# Fitting a nanobody to a response regulator surface

Exposed backbone, nonpolar side chains and charges lie close together on this site, a surface of helices, loops and strand on a Bacteroidota response regulator. A binder has to cover the oily parts while compensating the polar groups it takes away from water.

Target, possibly a single domain: MKKIAVLDDDLVVLEILEVALGNLYEVKLFDHPNKLISYLDNELPDLIVMDYLLHEKNGDLISKQIKENPVTNHIPIIMFSASILKPEIIENSKCDAYIAKPFDLAELENTIAHHLQNHS

Starting nanobody: EVQLVESGGGLVQAGGSLRLSCAASGFTYPIYAMTWYRQAPGKEREWVAAIFNDGSIYYADSVKGRFTISRDNSKNTVYLQMNSLKPEDTAVYYCNVVEQPTPNTYVFYWGQGTQVTVSS

Folding the sequences together gives this model.
């Protein structure tokens, strides 16, 4: 069973995503970037889903750390955010997919499946 | 199967010109943006220029007036015309394509890169 790490500081979102994804995947929830980074020192998920705006632009910093580390740089990153993909986000983002809110869960599930297929 | 085929890199003297091409094929959904990035030795990958599906075009300040991005809509091919090249333009240049499977979902694809070397 593929392992998905989810990072969002909104606990309600984390719970919703655990229920929605837990039938297909092993889901690991993180409410703070430091907890995800510590987890990555010990285990490697098959994919990471994270909110783009974690304490301002922490999402960009976290994705940069992951993509620049040779141990973790292969892990696909899906970001989601309240805004559509704008030029400044393209300029700064280090992700494999970006999903603008509002989205339905099927869009997230399809994007996850796509990136897990390309990495298997 | 998605494919990005980059070409046009090489060795050129300062003040010279090169034209990079990136042919994109195998996409099922509309292409939202086509982008060039570069990575110089010992530096982080940086954004260079982007062209969006609505025709809008953006450049990094370091290349404005010297580089021109364009695309051929019929071939899904993006070009980067690089004029007045300087040694600091030496880098691996990467094509990036953003596919839009739904109005809210954006998926990123990367080329393998093409080397540009500008000698003084």
């Amino acid at each position: 069973m593929k392992k998905i790490a989810v990072l969002d500081d909104d606990l309600v979102v984390l719970e919703i995503l655990e229920v929605a994804l837990g039938n297909l995947y092993e889901v690991k929830l993180f409410d703070h970037p430091n907890k995800l980074i510590s987890y990555l020192d010990n285990e490697l998920p098959d994919l990471i889903v994270m909110d783009y705006l974690l304490h301002e632009k922490n999402g960009d910093l976290i994705s940069k750390q992951i993509k620049e580390n040779p141990v973790t740089n292969h892990i696909p990153i899906i970001m989601f955010s309240a805004s559509i993909l704008k030029p400044e986000i393209i300029e700064n983002s280090k992700c494999d997919a970006y999903i603008a809110k509002p989205f339905d869960l099927a869009e997230l599930e399809n994007t996850i499946a796509h990136h897990l297929q390309n990495h298997s | 199967e998605v494919q990005l085929v980059e070409s046009g890199g090489g060795l050129v003297q300062a003040g010279g010109s090169l034209r990079l091409s990136c042919a994109a094929s195998g996409f099922t959904y509309p292409i939202y943006a086509m982008t060039w990035y570069r990575q110089a030795p010992g530096k982080e990958r940086e954004w260079v220029a982007a062209i969006f599906n609505d025709g809008s075009i953006y450049y990094a300040d370091s290349v404005k007036g010297r580089f021109t991005i364009s695309r051929d809509n019929s071939k899904n091919t993006v070009y980067l015309q690089m004029n007045s090249l300087k040694p600091e333009d030496t880098a691996v240049y990467y094509c990036n394509v953003v596919e839009q499977p739904t109005p809210n979902t954006y998926v990123f694809y990367w080329g393998q890169g093409t080397q540009v070397t500008v000698s003084s």

Numbering is sequential along each chain, without an antibody scheme. All structures and binding outcomes here are computed, and none has experimental support. Each round mutates the reference, meaning the best binder so far.

## 1. Ala33, Asn104 and Phe108

Leucine in place of Ala33, arginine in place of Asn104 and proline in place of Phe108 together shift predicted binding favorably. Leu33, in CDR1, reaches the target's Pro87, as do the binder's Thr35, Tyr37 and Trp47. In CDR3, Arg104 keeps the hydrogen bonds to the target's backbone at Ala100 and Pro102 and adds a salt bridge to its Glu107. Pro108, lacking an amide hydrogen, gives up a backbone bond to the target's Asp96 but rests against that residue and Tyr98. No single mutation can be credited, and all three enter the reference.

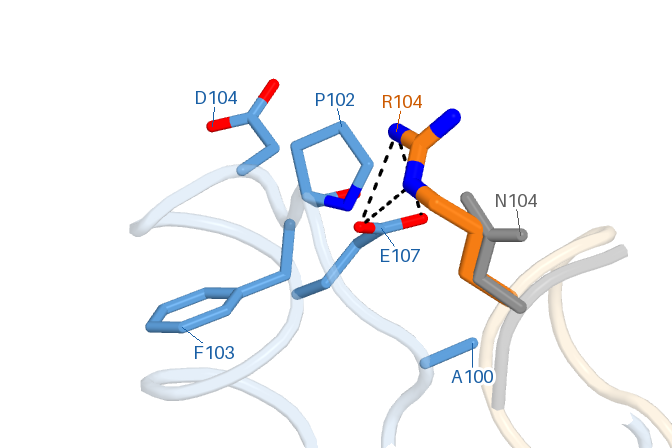
Arginine in place of Asn104 near target Ala100, Pro102 and Glu107, with the old side chain gray, the new one orange and target residues blue. Throughout, dashed lines are the polar contacts of just the one model drawn; the discussion ignores those that don't recur across predictions.

## 2. Arg104, Tyr106 and Pro108

The binder with glutamate in place of Arg104, arginine in place of Tyr106 and glutamate in place of Pro108 is predicted to underperform the reference badly. It has no reliable docked structure. Plausibly, the new glutamates repel the target's Glu107 and Asp96, while arginine suits its Leu85 poorly.

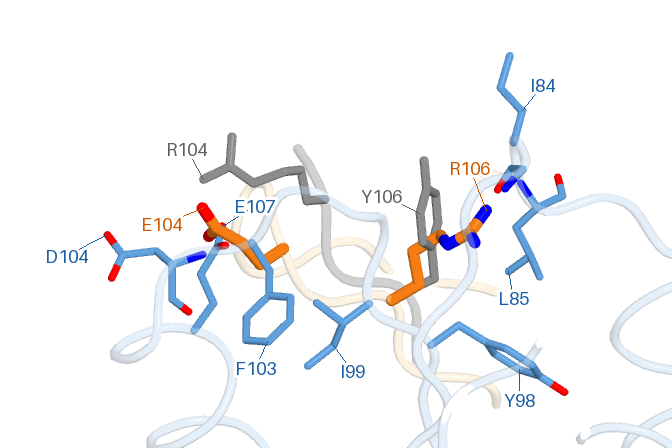
Arginine in place of Tyr106 and glutamate in place of Arg104, overlaid on the earlier pose near target Leu85, Tyr98 and Glu107.

## 3. Arg104

Histidine in place of Arg104 sends predicted binding downward. The backbone pairing with the target's Ala100 survives, but the bond to its Pro102 goes and the salt bridge to its Glu107 becomes a hydrogen bond. Arginine's reach and charge probably suit this acidic spot better.

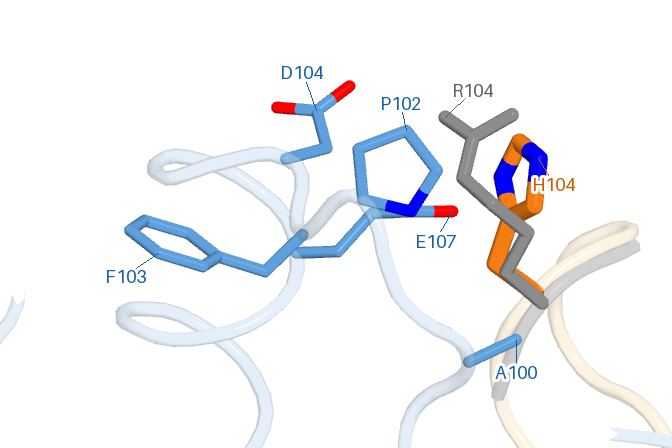
Histidine in place of Arg104 near target Ala100, Pro102 and Glu107.

## 4. Phe52, Asn96 and Tyr109

If valine in place of Phe52, leucine in place of Asn96 and asparagine in place of Tyr109 are engineered in, the target is expected to find a much looser partner. The original residues only graze the target, at Leu85 and Pro87, Ile90, and His114 respectively. Such light contacts do not explain why the modelled complex becomes unreliable.

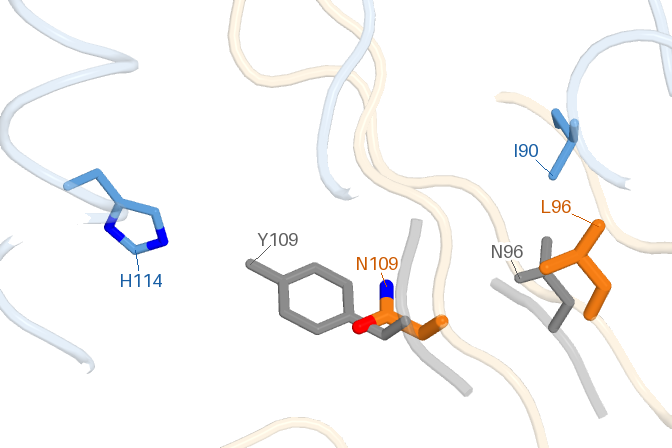
Leucine in place of Asn96 and asparagine in place of Tyr109, with target Ile90 and His114.

## 5. Val107

With isoleucine in place of Val107, the binder appears in the model to outbind the reference. Both residues merely brush the target around Asp96 and Ala97, but the binder's Val98 now settles against the target's Leu85. The larger side chain may seat CDR3 better, and it is carried forward.

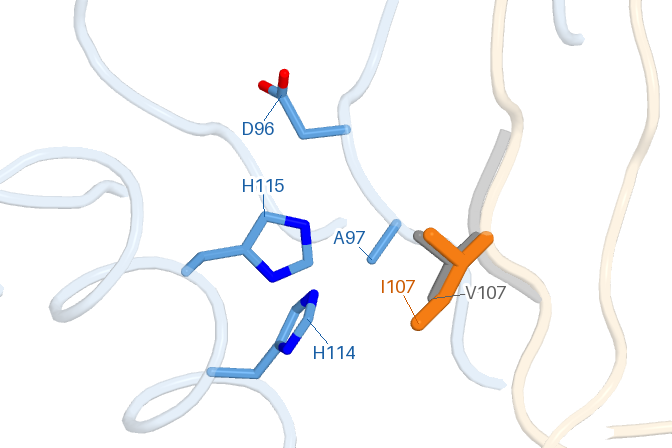
Isoleucine in place of Val107 near target Asp96, Ala97, His114 and His115.

## 6. Thr105

Versus the reference, the variant with histidine in place of Thr105 is predicted to be a far weaker binder. Threonine sits close to the target's Tyr98, Ile99, Glu107 and Thr111, touching them lightly. Histidine yields no dependable complex, perhaps because its ring does not fit there.

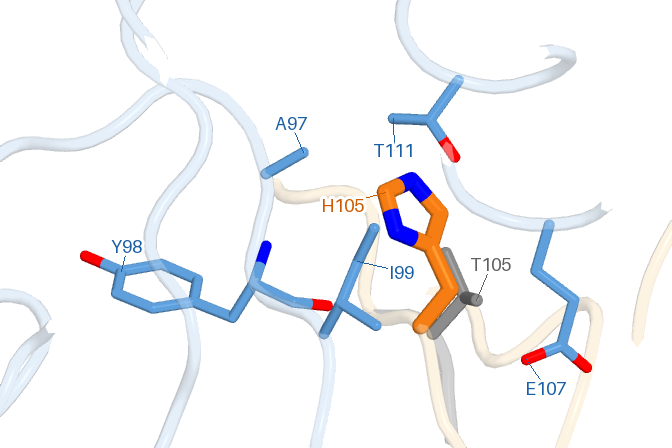
Histidine in place of Thr105, overlaid on the earlier pose near target Tyr98, Ile99, Glu107 and Thr111.

## 7. Leu33, Arg104 and Tyr109

Tryptophan in place of Leu33, phenylalanine in place of Arg104 and asparagine in place of Tyr109 shift predicted binding very unfavorably. The binding mode becomes uncertain. Tryptophan may crowd the target's Pro87, and phenylalanine offers no hydrogen bond to its Pro102, but the effects cannot be separated.

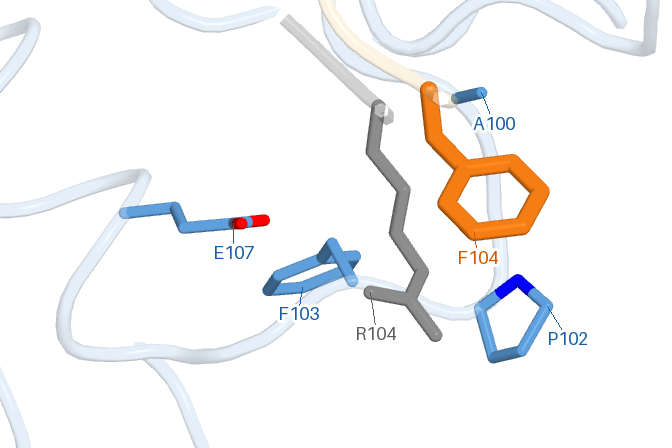
Phenylalanine in place of Arg104, overlaid on the earlier pose near target Ala100, Pro102 and Glu107.

## 8. Phe52

The binder with tyrosine in place of Phe52 is predicted to outbind the reference. This CDR2 residue goes from grazing the target's Leu85 to hydrogen bonding with its backbone, while the binder's Tyr32 loses its hold there. The binder's Arg104 also leans against the target's Glu107. The added hydroxyl may help by satisfying exposed backbone, and Tyr52 joins the reference.

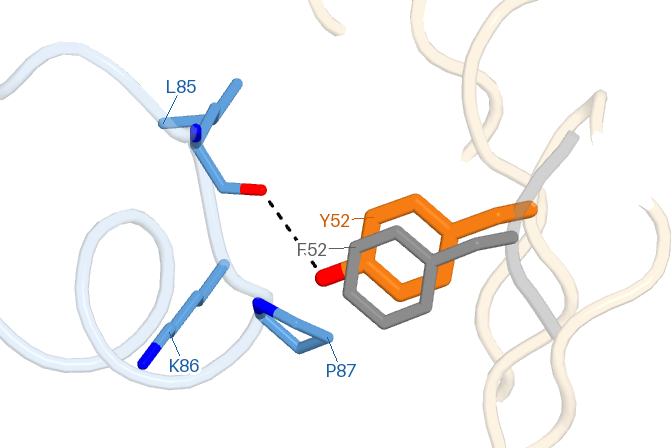
Tyrosine in place of Phe52 near target Leu85, Lys86 and Pro87.

## 9. Asn53

Serine in place of Asn53 moves predicted binding in no clear direction. Neither small polar residue makes lasting contact with the target from this CDR2 position. The reference keeps asparagine.

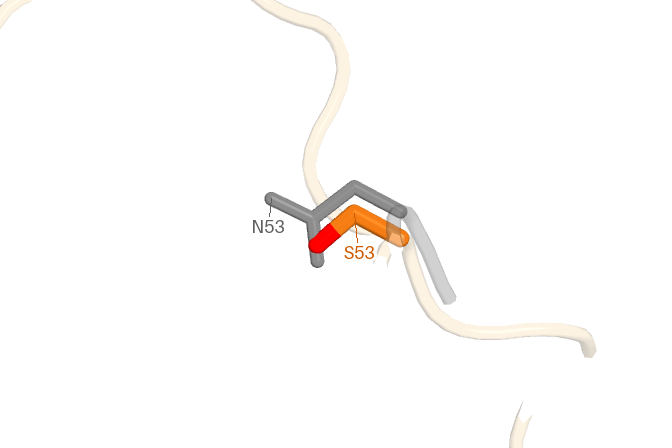
Serine in place of Asn53, with no target residue close enough to draw.

## 10. Tyr52

If glutamate in place of Tyr52 is engineered in, the target is expected to find a looser partner. The bond to the target's Leu85 backbone disappears and nothing replaces it. A shorter, charged side chain probably prefers water to this largely nonpolar loop.

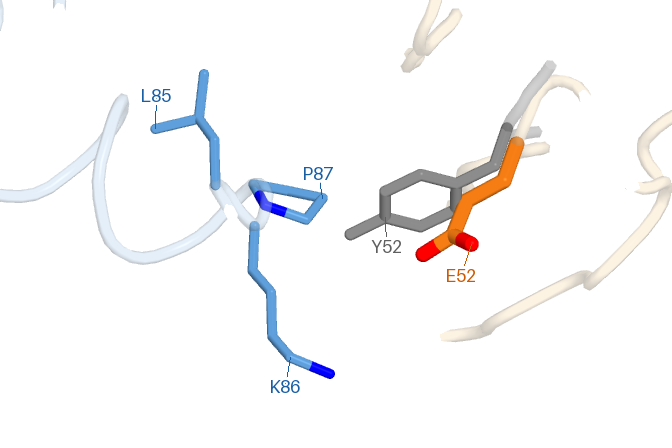
Glutamate in place of Tyr52 near target Leu85, Lys86 and Pro87.

## 11. Asn96

With leucine in place of Asn96, the binder appears in the model to underperform the reference. Leucine presses on the target's Ile90, which asparagine only skims, and the binder's Arg45 gains a salt bridge to the target's Glu91. However, the binder's Leu33 and Thr35 leave the target's Pro87, and its Trp47 loses a backbone bond to Glu91. The new contact seems to displace more valuable ones.

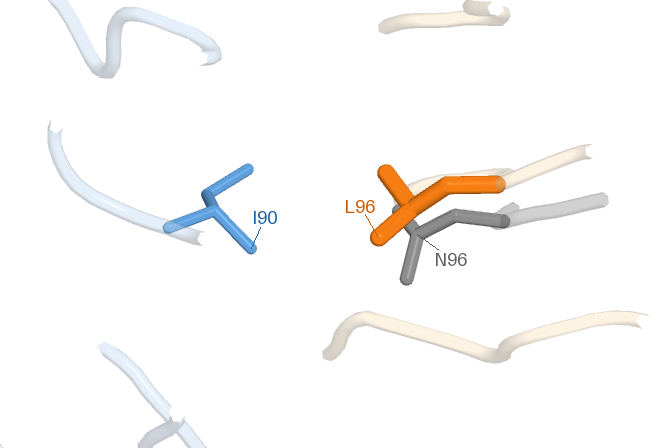
Leucine in place of Asn96 beside target Ile90.

## 12. Ile107

Versus the reference, the variant with lysine in place of Ile107 is predicted to be the weaker binder. Isoleucine by now lies against the target's His114 and His115, whereas lysine keeps only His115. The binder's Val98 also leaves the target's Leu85, suggesting that a branched nonpolar residue supports the loop better.

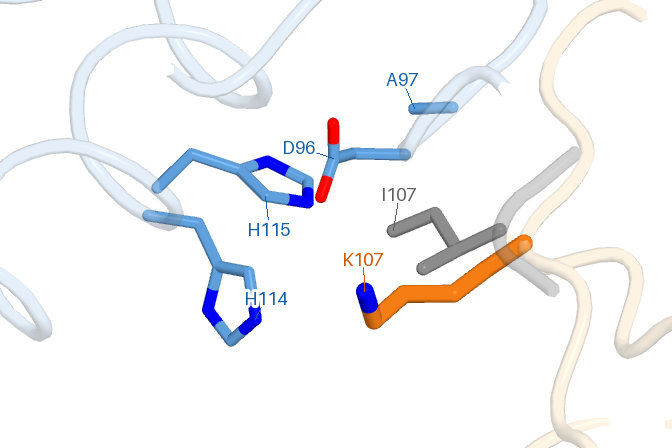
Lysine in place of Ile107 near target His114 and His115.

## 13. Tyr52

Histidine in place of Tyr52 shifts predicted binding sharply for the worse. The smaller ring loses steady contact with the target, although the binder's Tyr32 regains the target's Leu85. The contacts do not account for so large a drop.

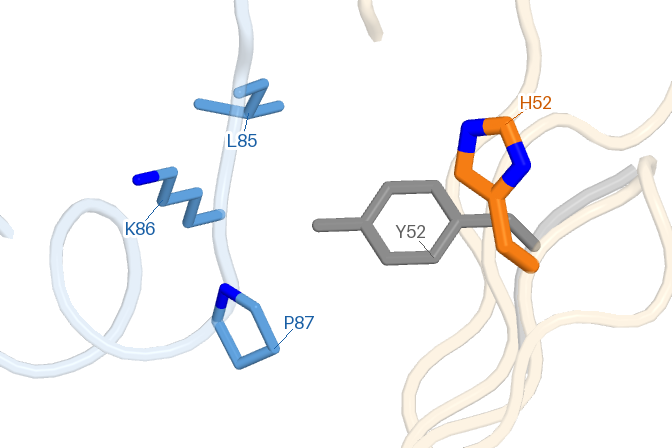
Histidine in place of Tyr52 near target Leu85, Lys86 and Pro87.

## 14. Tyr109

The binder with aspartate in place of Tyr109 is predicted to fall far short of the reference. Tyrosine hydrogen bonds to the target's His114, while aspartate leaves the docking unresolved. The ring's bulk and reach may matter, consistent with the two earlier combinations that put asparagine here.

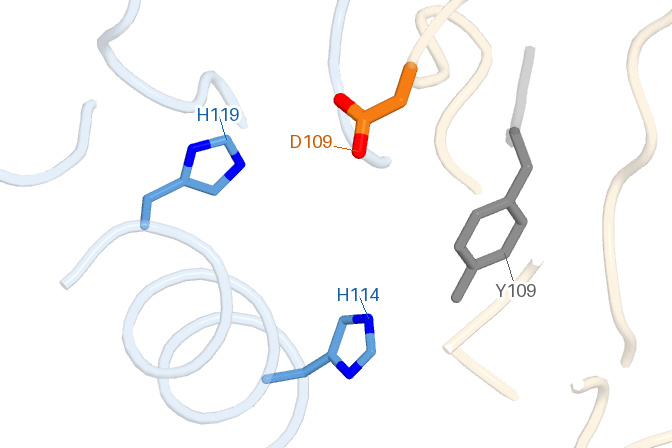
Aspartate in place of Tyr109, overlaid on the earlier pose near target His114 and His119.

## 15. Leu33

Lysine in place of Leu33 sends predicted binding steeply downward, and no credible complex emerges. Leucine covers the target's nonpolar Pro87. Lysine would probably bury a charge there, close to the target's own Lys86.

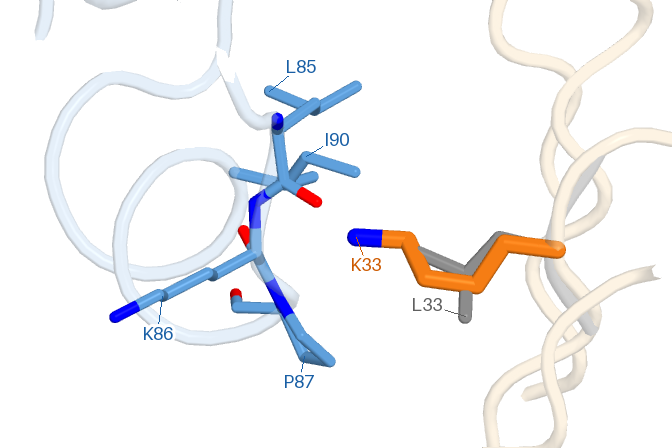
Lysine in place of Leu33, overlaid on the earlier pose near target Lys86, Pro87 and Ile90.

## 16. Tyr106

If leucine in place of Tyr106 is engineered in, the target is expected to find an essentially unchanged partner. Leucine still touches the target's Leu85 and pairs with its Tyr98 backbone, though it no longer lies against that residue. Elsewhere, gains by the binder's Tyr32 and Arg45 accompany losses by its Trp47, Val98 and Arg104. The ring seems dispensable, but the reference retains it.

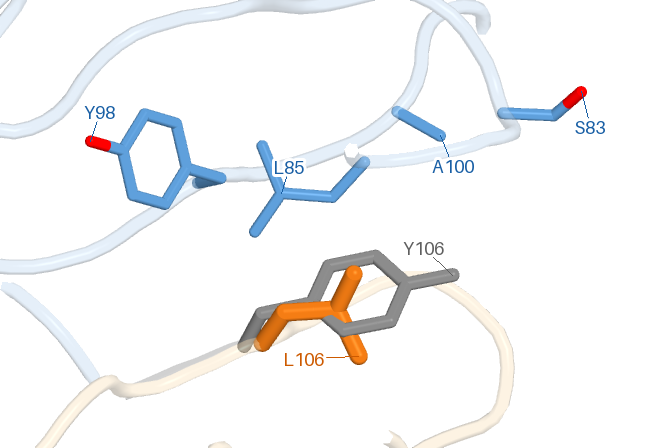
Leucine in place of Tyr106 near target Leu85, Tyr98 and Ala100.

## 17. Leu33, Tyr106 and Pro108

With isoleucine in place of Leu33, valine in place of Tyr106 and glutamine in place of Pro108, the binder appears in the model to underperform the reference severely. Its placement is uncertain. The original residues meet the target's Pro87, Leu85, Asp96 and Tyr98, so altered shape or lost proline rigidity could each be responsible.

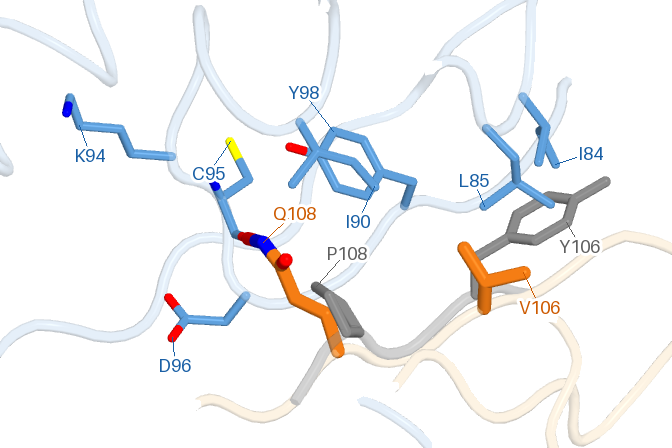
Glutamine in place of Pro108 and valine in place of Tyr106, with target Leu85, Asp96 and Tyr98.

## 18. Tyr58

Versus the reference, the variant with aspartate in place of Tyr58 is predicted to be the stronger binder. Neither residue holds a contact with the target from this CDR2 position. The binder's Tyr32 takes back the target's Leu85, and its Tyr52 lets go. That exchange does not explain the gain, which may be indirect. Asp58 is kept.

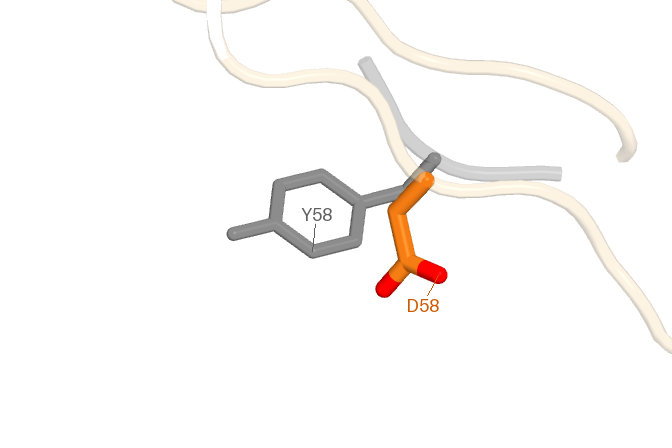
Aspartate in place of Tyr58, with no target residue close enough to draw.

## What the predictions favor

The best design carries Leu33, Tyr52, Asp58, Arg104, Ile107 and Pro108. Its interface is confidently modelled, and its predicted binding is far better than at the start.

Final nanobody: EVQLVESGGGLVQAGGSLRLSCAASGFTYPIYLMTWYRQAPGKEREWVAAIYNDGSIDYADSVKGRFTISRDNSKNTVYLQMNSLKPEDTAVYYCNVVEQPTPRTYIPYWGQGTQVTVSS

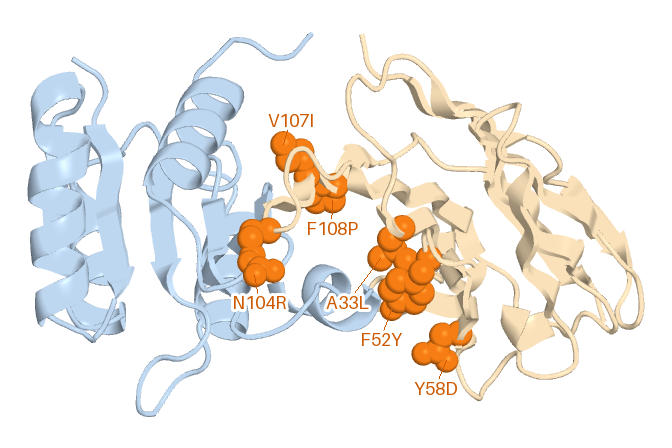
The final complex, with the target pale blue, the binder pale orange and side chains that differ from the start as orange spheres.

The predictions favor nonpolar cover for the target's Leu85, Pro87 and Ile90. The binder's Leu33, Thr35, Tyr37 and Trp47 surround the proline, Tyr32 and Val98 meet the leucine, and Tyr37 and Trp110 meet the isoleucine. Tyrosine is the best residue tried at binder position 52, although its hydrogen bond does not persist.

They also favor a CDR3 that pairs, through positions 104 and 106, with the target's backbone at Ala100 and Tyr98. Arginine suits 104 beside the target's Glu107, though the salt bridge is not a constant feature. The loop does best with threonine at 105, tyrosine or leucine at 106, isoleucine at 107 and tyrosine at 109. Pro108 fits but is never tested alone.

The changes to avoid in the binder are lysine at 33 or 107, glutamate or histidine at 52, histidine at 104 or 105, aspartate at 109, and leucine at 96, which gains a nonpolar contact while loosening the modelled hold on the target's Pro87.